Elongin-B is a small protein with a ubiquitin-like fold, best known as the partner of Elongin-C in ubiquitin ligase complexes. The version here comes from Ecdysozoa, and the designed partner is a 77-residue minibinder.

Target sequence: MDVFLMVRRKKLSIFTDCKDNTSVFELKKIIEGILKVPPENQQLFNKDNILMEDDKSLAEYGLTSIVAKAQCPATVGLAIRMDNGEFEPLEITPLSSPPDLPYVMKSQETNGQEQTS

Starting binder: SAIERLFLALFFPIVPAVKQGDEVPRMSIYHLFSKYSLREFKRMKRAGESLNFTDKISIEMKKLTLDVLDELIKENN

Computed backbone of the complex, before any changes:
Amino acid sequence: MDVFLMVRRKKLSIFTDCKDNTSVFELKKIIEGILKVPPENQQLFNKDNILMEDDKSLAEYGLTSIVAKAQCPATVGLAIRMDNGEFEPLEITPLSSPPDLPYVMKSQETNGQEQTS
Amino acid sequence: SAIERLFLALFFPIVPAVKQGDEVPRMSIYHLFSKYSLREFKRMKRAGESLNFTDKISIEMKKLTLDVLDELIKENN
């Protein structure tokens, strides 16, 4: 089953997908392919800011295909190890509003459905 | 169609991240779309070409995503 993720770090967003039986370490390898940061220099956090362990699956942290849809991906926090050997603090800006459809598509659907409101 | 809905589902979450000021790497977009077939790349490209956006960021991200799909089409031809 496909699990769609938005991996977020400060002002960086990465969109990817995997399987719910994918391990946290395997997700770190995917991120390494995109960001060139090795897994030992990554910390990943689920939506509750729980630090995820390498040998566990994404599903064990609530990241399942039921929750993480393509159009509504689940958020994973990313912290990267600094030059001093310590991990940076997890700093991501939450999305404050749900995404809307594009104006053209929203107008067409809304005009057909909201003429009474 | 199912492929047109898939394109929109994959594309839709990217725009709010960019509007919020986030960087979304081109390699992330490439990785996201690379799992499909040549036929699916072509259909997703047509779906994207049929969408008209009015805001600058959506227009730019559509262009980038279509460029990624063109690259995938070329590589799998």
């Amino acid at each position: 089953m496909d699990v769609f993720l938005m991996v977020r770090r400060k002002k960086l967003s990465i969109f990817t997908d995997c399987k719910d039986n994918t391990s946290v370490f395997e997700l770190k390898k995917i991120i390494e392919g995109i960001l060139k940061v090795p897994p030992e220099n990554q910390q990943l956090f689920n939506k509750d800011n729980i630090l995820m362990e390498d040998d566990k699956s994404l599903a064990e942290y609530g990241l399942t295909s039921i929750v993480a849809k393509a159009q509504c991906p689940a958020t994973v926090g990313l912290a990267i190890r600094m030059d001093n050997g310590e991990f940076e603090p997890l700093e991501i800006t939450p999305l404050s509003s749900p995404p809307d459809l594009p104006y053209v598509m929203k107008s067409q659907e809304t005009n057909g459905q909201e003429q009474t409101s | 169609s199912a492929i047109e809905r898939l394109f929109l589902a994959l594309f839709f979450p990217i725009v709010p991240a960019v509007k919020q000021g986030d960087e979304v790497p081109r390699m992330s977009i490439y990785h996201l779309f690379s799992k499909y077939s040549l036929r699916e790349f072509k259909r997703m490209k047509r779906a994207g070409e049929s969408l008209n956006f009015t805001d600058k960021i959506s227009i730019e991200m559509k262009k980038l995503t279509l460029d990624v799909l063109d690259e995938l089409i070329k590589e799998n031809n």

The site centers on a strand of the target running from L12 to D17, with the helix residue I34 on one side and F4 and the loop around A70 and Q71 on the other. The binder covers it with its first two helices and the loop that joins them. Every structure and binding outcome below is predicted by a model, and none is measured in an assay. Each mutant is compared with the parent sequence, meaning the best design up to that point.

The binder is first changed by L10R and P16A, and what follows is a predicted gain in binding. Like the leucine before it, the arginine in helix 1 rests against the target's F4, and it adds a salt bridge to the target's D17. Position 16 gives up its contact with the target's P99, though alanine generally suits a helix better than proline does. Either mutation could be responsible, and both enter the parent sequence.

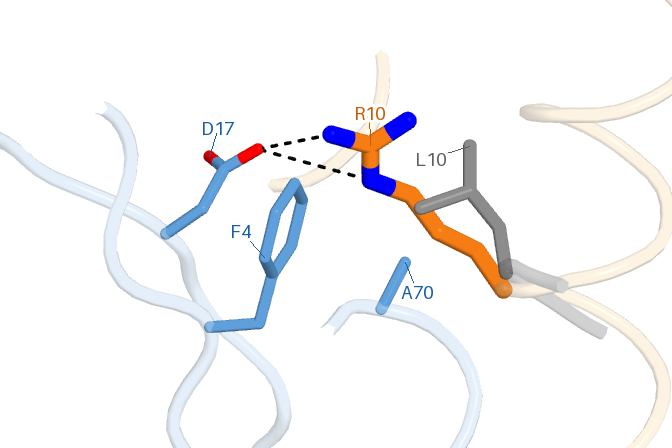
L10R near the target's F4, D17 and A70, with the old side chain in gray, the new one in orange and target residues in blue. The close-ups each come from a single predicted structure, whose polar contacts are dashed; some don't hold up in repeat predictions, and the text doesn't count them.

When you put Q20A and V24A into the binder, predicted affinity falls sharply. In the parent, the binder's Q20 lies against the target's L95 and S96 and hydrogen bonds to the S96 backbone, while the binder's V24, in the loop, sits on the target's F15. With both trimmed to alanine, the model finds no convincing way to dock the binder. This pair alone cannot tell us which loss matters more.

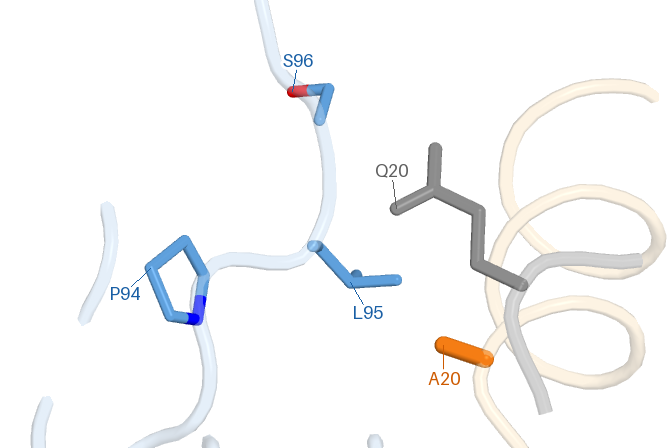
Q20A, with the mutant laid onto the earlier pose beside the target's P94, L95 and S96.

The E23D mutant's computed affinity is about the same as the parent's. This loop residue pairs with the target's K11 and S13 through backbone-to-backbone hydrogen bonds, which aspartate makes too. Shortening the side chain probably matters little because the main chain does the work. The parent keeps its glutamate.

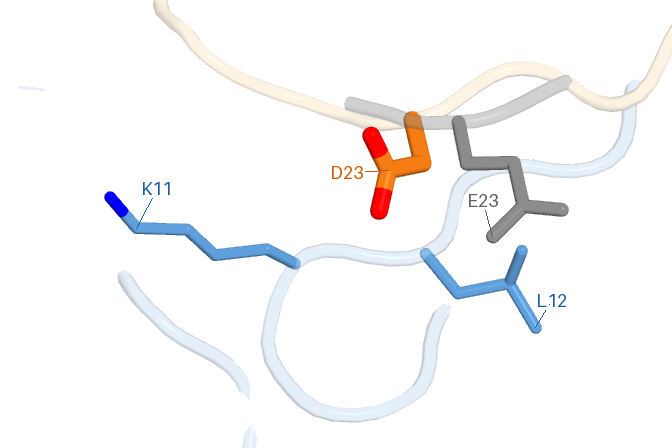
E23D beside the target's K11 and L12.

With I14V and D22W, predicted binding is impaired. The valine in helix 1 still touches the target's F15, as the isoleucine does. In the loop, the binder's D22 makes a salt bridge with the target's R8 and a hydrogen bond with its S13, whereas tryptophan only leans on the target's M6, R8 and S13. The pose shifts, and the binder's Q20 loses its hydrogen bond. Giving up the charge pair is a plausible cause, although the valine may contribute.

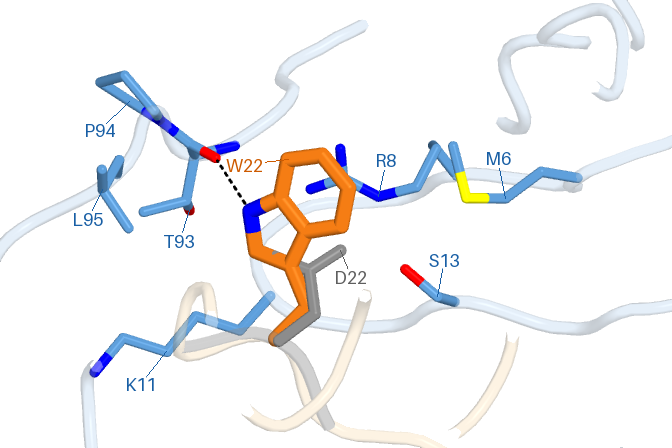
D22W among the target's M6, R8, K11 and S13, with the old binder laid onto the new pose.

Put P25A into the binder, and expected affinity drops steeply. The parent's proline rests on the target's L12, and the alanine mutant has no reliable docked pose. Proline restricts its own backbone, so it may hold the loop in shape for strand pairing as well as supplying a nonpolar contact.

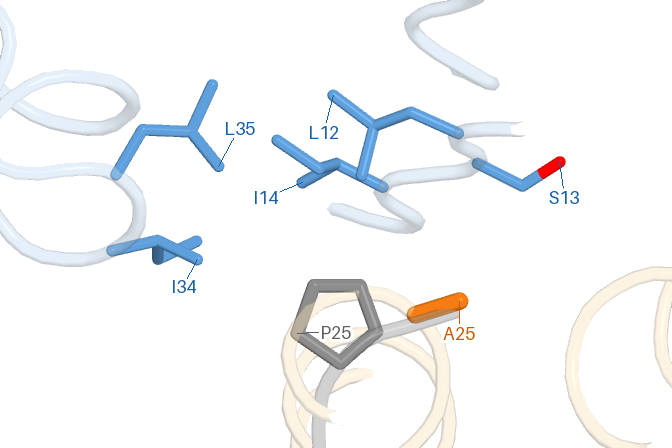
P25A near the target's L12, S13, I14 and I34.

The mutant carrying P13N and H31K has a higher predicted affinity than the parent. In helix 1, the proline touches the target's F15, and the asparagine reaches both F15 and P73. In helix 2, the histidine lies on the target's I34, and the long, flexible lysine extends that contact to G33. The pose shifts, and the binder's R10 picks up hydrogen bonds to the backbone of the target's L5 and T16. The credit cannot be divided between the two mutations, and both are carried forward.

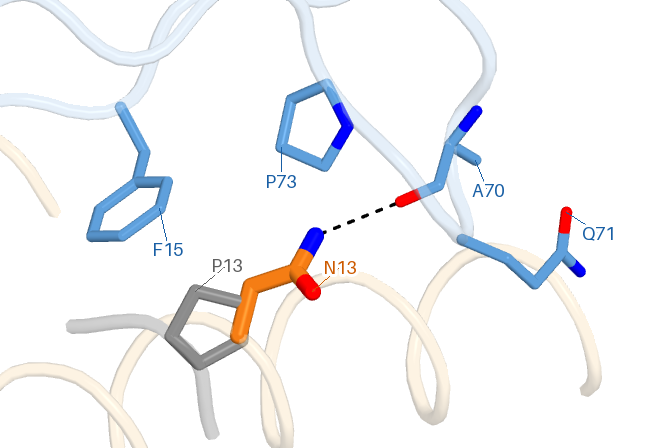
P13N beside the target's F15, A70, Q71 and P73.

Changing the binder by E23H and K35M weakens modelled binding. Histidine preserves the backbone pairing at position 23 but loses the glutamate's contact with the target's L12. The binder's K35, in the loop after helix 2, forms a salt bridge with the target's D17, which the uncharged methionine only grazes. That lost attraction is a reasonable suspect, though it is not tested separately.

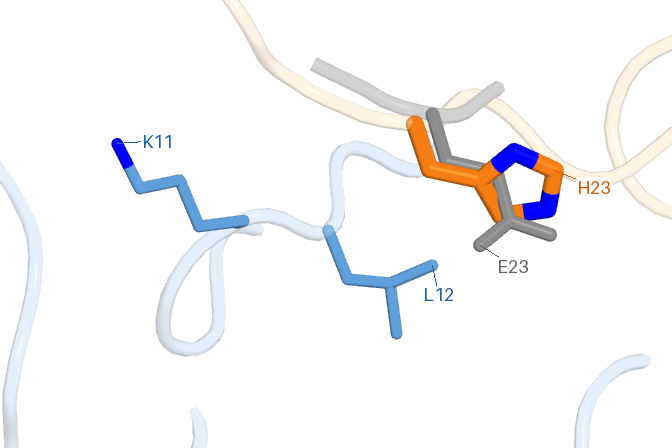
E23H beside the target's K11 and L12.

When V24A goes in by itself, predicted affinity falls a long way. Valine covers part of the target's F15 ring, while alanine leaves the ring and merely brushes the target's S13. The damage spreads: the binder's E23 and P25 lose contacts, and its S28 loses a hydrogen bond to the target's F15 backbone. Valine seems to seat the whole loop, and its removal could be enough to explain the earlier Q20A and V24A result.

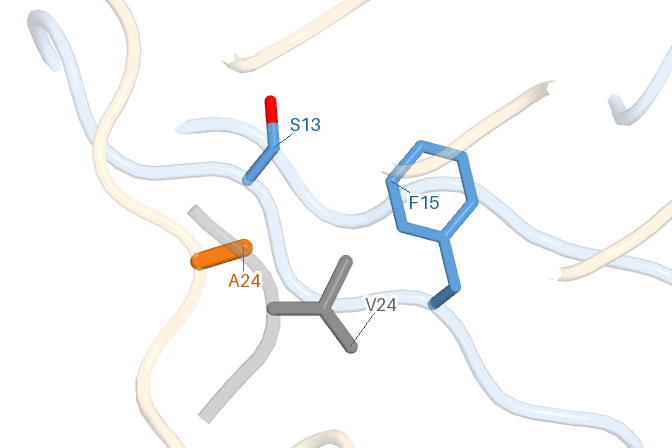
V24A next to the target's S13 and F15.

Compared with the parent, the S28T mutant has a much lower computed affinity. Both serine and threonine, here in helix 2, fit against the target's I14 and I34 and hydrogen bond to its F15 backbone. The visible losses are at the binder's R10, which lets go of the target's L5, F15 and A70. The local contacts do not explain this, but an extra methyl group in a tight spot might nudge the binder out of place.

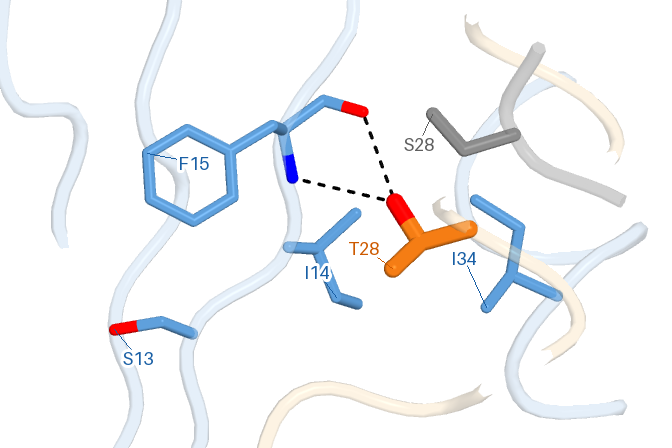
S28T among the target's S13, I14, F15 and I34.

Next the binder is changed by R10L, restoring the starting residue, and predicted binding improves. In this parent the arginine touches the target's F4, F15 and A70 and hydrogen bonds to the backbone of L5 and T16, but no longer pairs with D17. Leucine keeps just the F4 and A70 contacts, and the binder's N13 gains a hydrogen bond to the target's Q71 backbone.

A nonpolar residue may suit this spot because it avoids the cost of partly burying a charge. The earlier gain with L10R could then have come from P16A, or arginine may have suited only the earlier pose. Leucine joins the parent sequence.

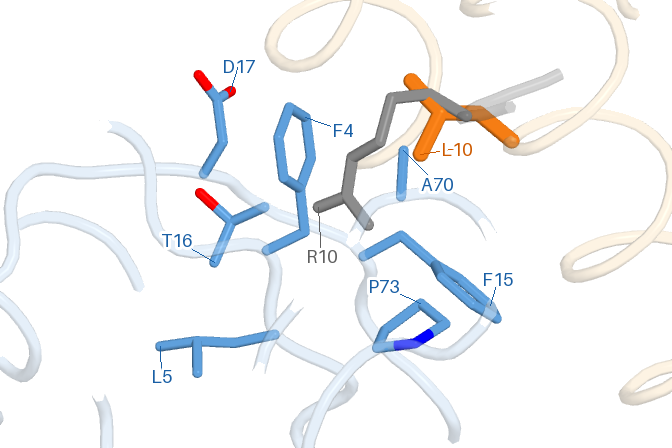
R10L with the target's F4, L5, F15, T16 and A70.

With K19R in the binder, expected affinity holds. Neither side chain at this helix 1 position makes lasting contact with the target, and the charge is unchanged. The binder's K35 gains a hydrogen bond to the target's D17 backbone without evident benefit, and the mutation is not kept.

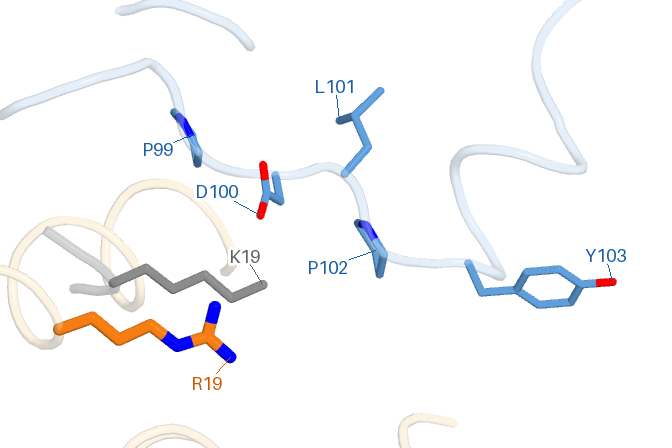
K19R and the target's P99 to Y103.

The mutant with K31Q and K35M is predicted to bind more weakly than the parent. Glutamine trades the lysine's contacts with the target's G33 and I34 for a hydrogen bond to its T16. Methionine stays against the target's D17 but cannot form the salt bridge. Both mutants containing K35M lose ground, which suggests the charge is useful, though each has a second mutation that could be to blame.

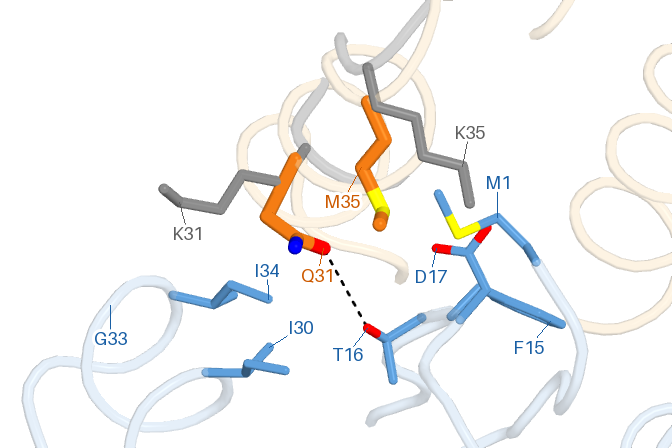
K31Q and K35M with the target's T16, D17, G33 and I34.

Changing the binder by K19R and F53L has no net effect on predicted binding. Position 19 and the loop position 53 stay clear of the target both before and after, which probably explains the tolerance. Small contact changes elsewhere bring no advantage, so the parent stands.

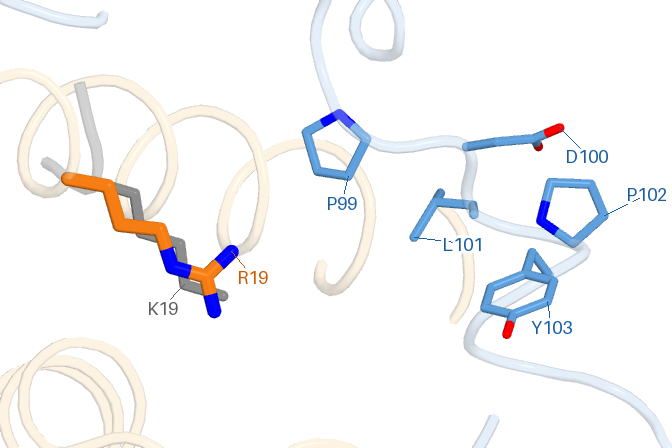
K19R, from the mutant that also carries F53L, with the target's P99 to Y103.

When you introduce N13S and D55Q, modelled affinity drops heavily. The binder's N13 touches the target's F15 and P73 and hydrogen bonds to the backbone of A70 and Q71. The shorter serine keeps P73 and A70 but loses F15 and Q71. The pose shifts, and helix 2 loses contacts with the target's I14 and I34. Since loop position 55 has no stable contact in either form, the serine is the likelier cause.

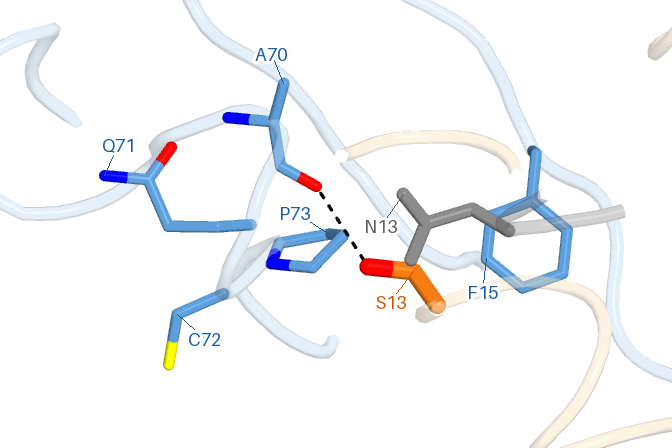
N13S beside the target's F15, A70, Q71 and P73.

The F12I and D55T mutant's predicted affinity is lower than the parent's. In helix 1, isoleucine reaches the target's L101, where the parent's phenylalanine has no consistent partner, and position 55 again stays off the target. These contacts do not account for the decline, which may arise within the binder's own fold.

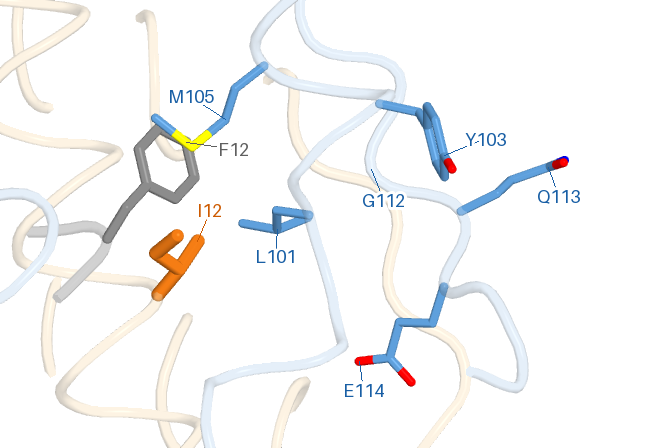
F12I with the target's L101, Y103 and M105.

The binder is changed by A9L, and computed binding stays about level. Alanine and leucine at this helix 1 position both lie against the target's A70 and Q71. There appears to be room for a larger side chain but no reward for it, and the alanine stays.

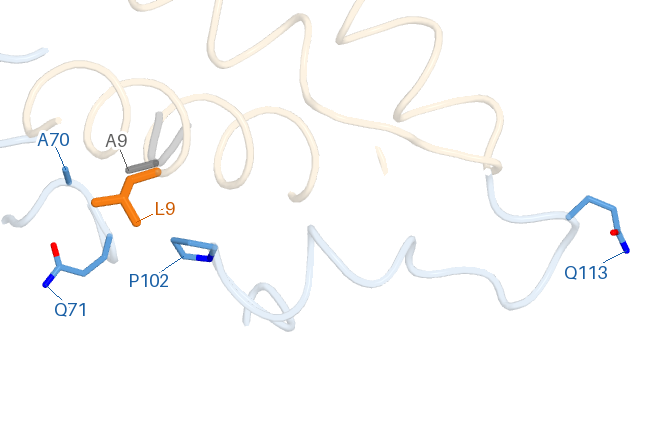
A9L next to the target's A70 and Q71.

Put in L8N and V24K, and predicted affinity plunges. The binder adopts a different pose, in which the lysine has no settled contact and the asparagine just skims the target's S13. The parent's L8, in helix 1, makes no regular target contact, while its V24 sits on the target's F15. As with V24A, losing that nonpolar contact is the likely problem, though L8N may add to it.

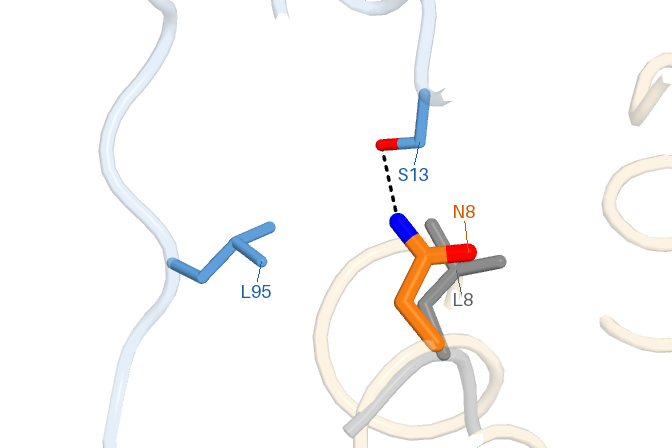
L8N near the target's S13 and L95, with the old binder laid onto the new pose.

Tried again, now with leucine at position 10, S28T gives a lower predicted affinity than the parent. Threonine again matches the serine's contacts with the target's I14, F15 and I34, but the binder's P25 slips off the target's I14. The penalty is milder than before, yet both results suggest that this position has little room for a branched side chain.

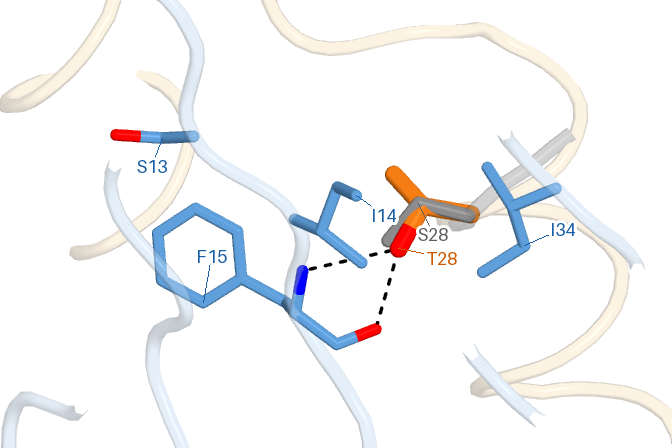
S28T in the parent carrying L10, with the target's S13, I14, F15 and I34.

The best design overall is the parent produced by R10L, which differs from the start by P13N, P16A and H31K. It is predicted to bind far better than the starting binder, and its interface is modelled with confidence.

Final binder: SAIERLFLALFFNIVAAVKQGDEVPRMSIYKLFSKYSLREFKRMKRAGESLNFTDKISIEMKKLTLDVLDELIKENN

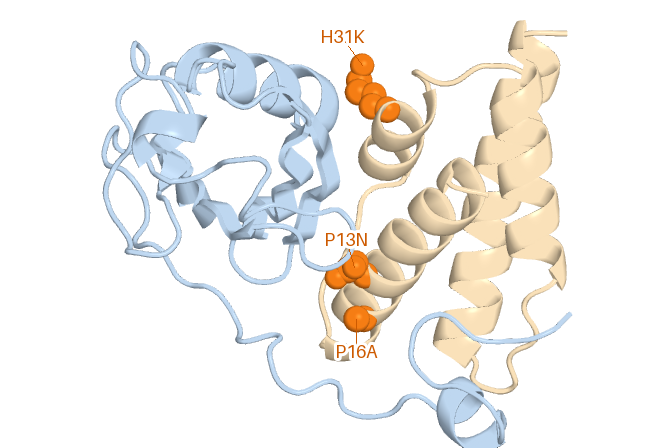
The final complex, with the target in pale blue, the binder in pale orange and side chains that differ from the start as orange spheres.

The predictions favor a binder whose loop pairs backbone to backbone with the target's K11 and S13 and whose nonpolar side chains surround the target's F15. The clearest preferences are at three binder positions: valine at 24 on the target's F15, proline at 25 against its L12, I14 and I34, and a small serine at 28 bonding to its F15 backbone. In the final pose, leucine is preferred to arginine at binder position 10, beside the target's F4 and A70.

Paired mutations give more tentative support to the binder's N13, which bonds to the target's A70 and Q71 backbone, to its helix-friendly A16, and to its K31 along the target's G33 and I34. The same goes for the salt bridges from the binder's D22 to the target's R8 and from the binder's K35 to the target's D17. Binder positions 9, 19, 23 and 53 tolerate at least modest swaps. The changes the predictions most clearly discourage are shrinking V24, replacing P25 with alanine and adding a branch at S28.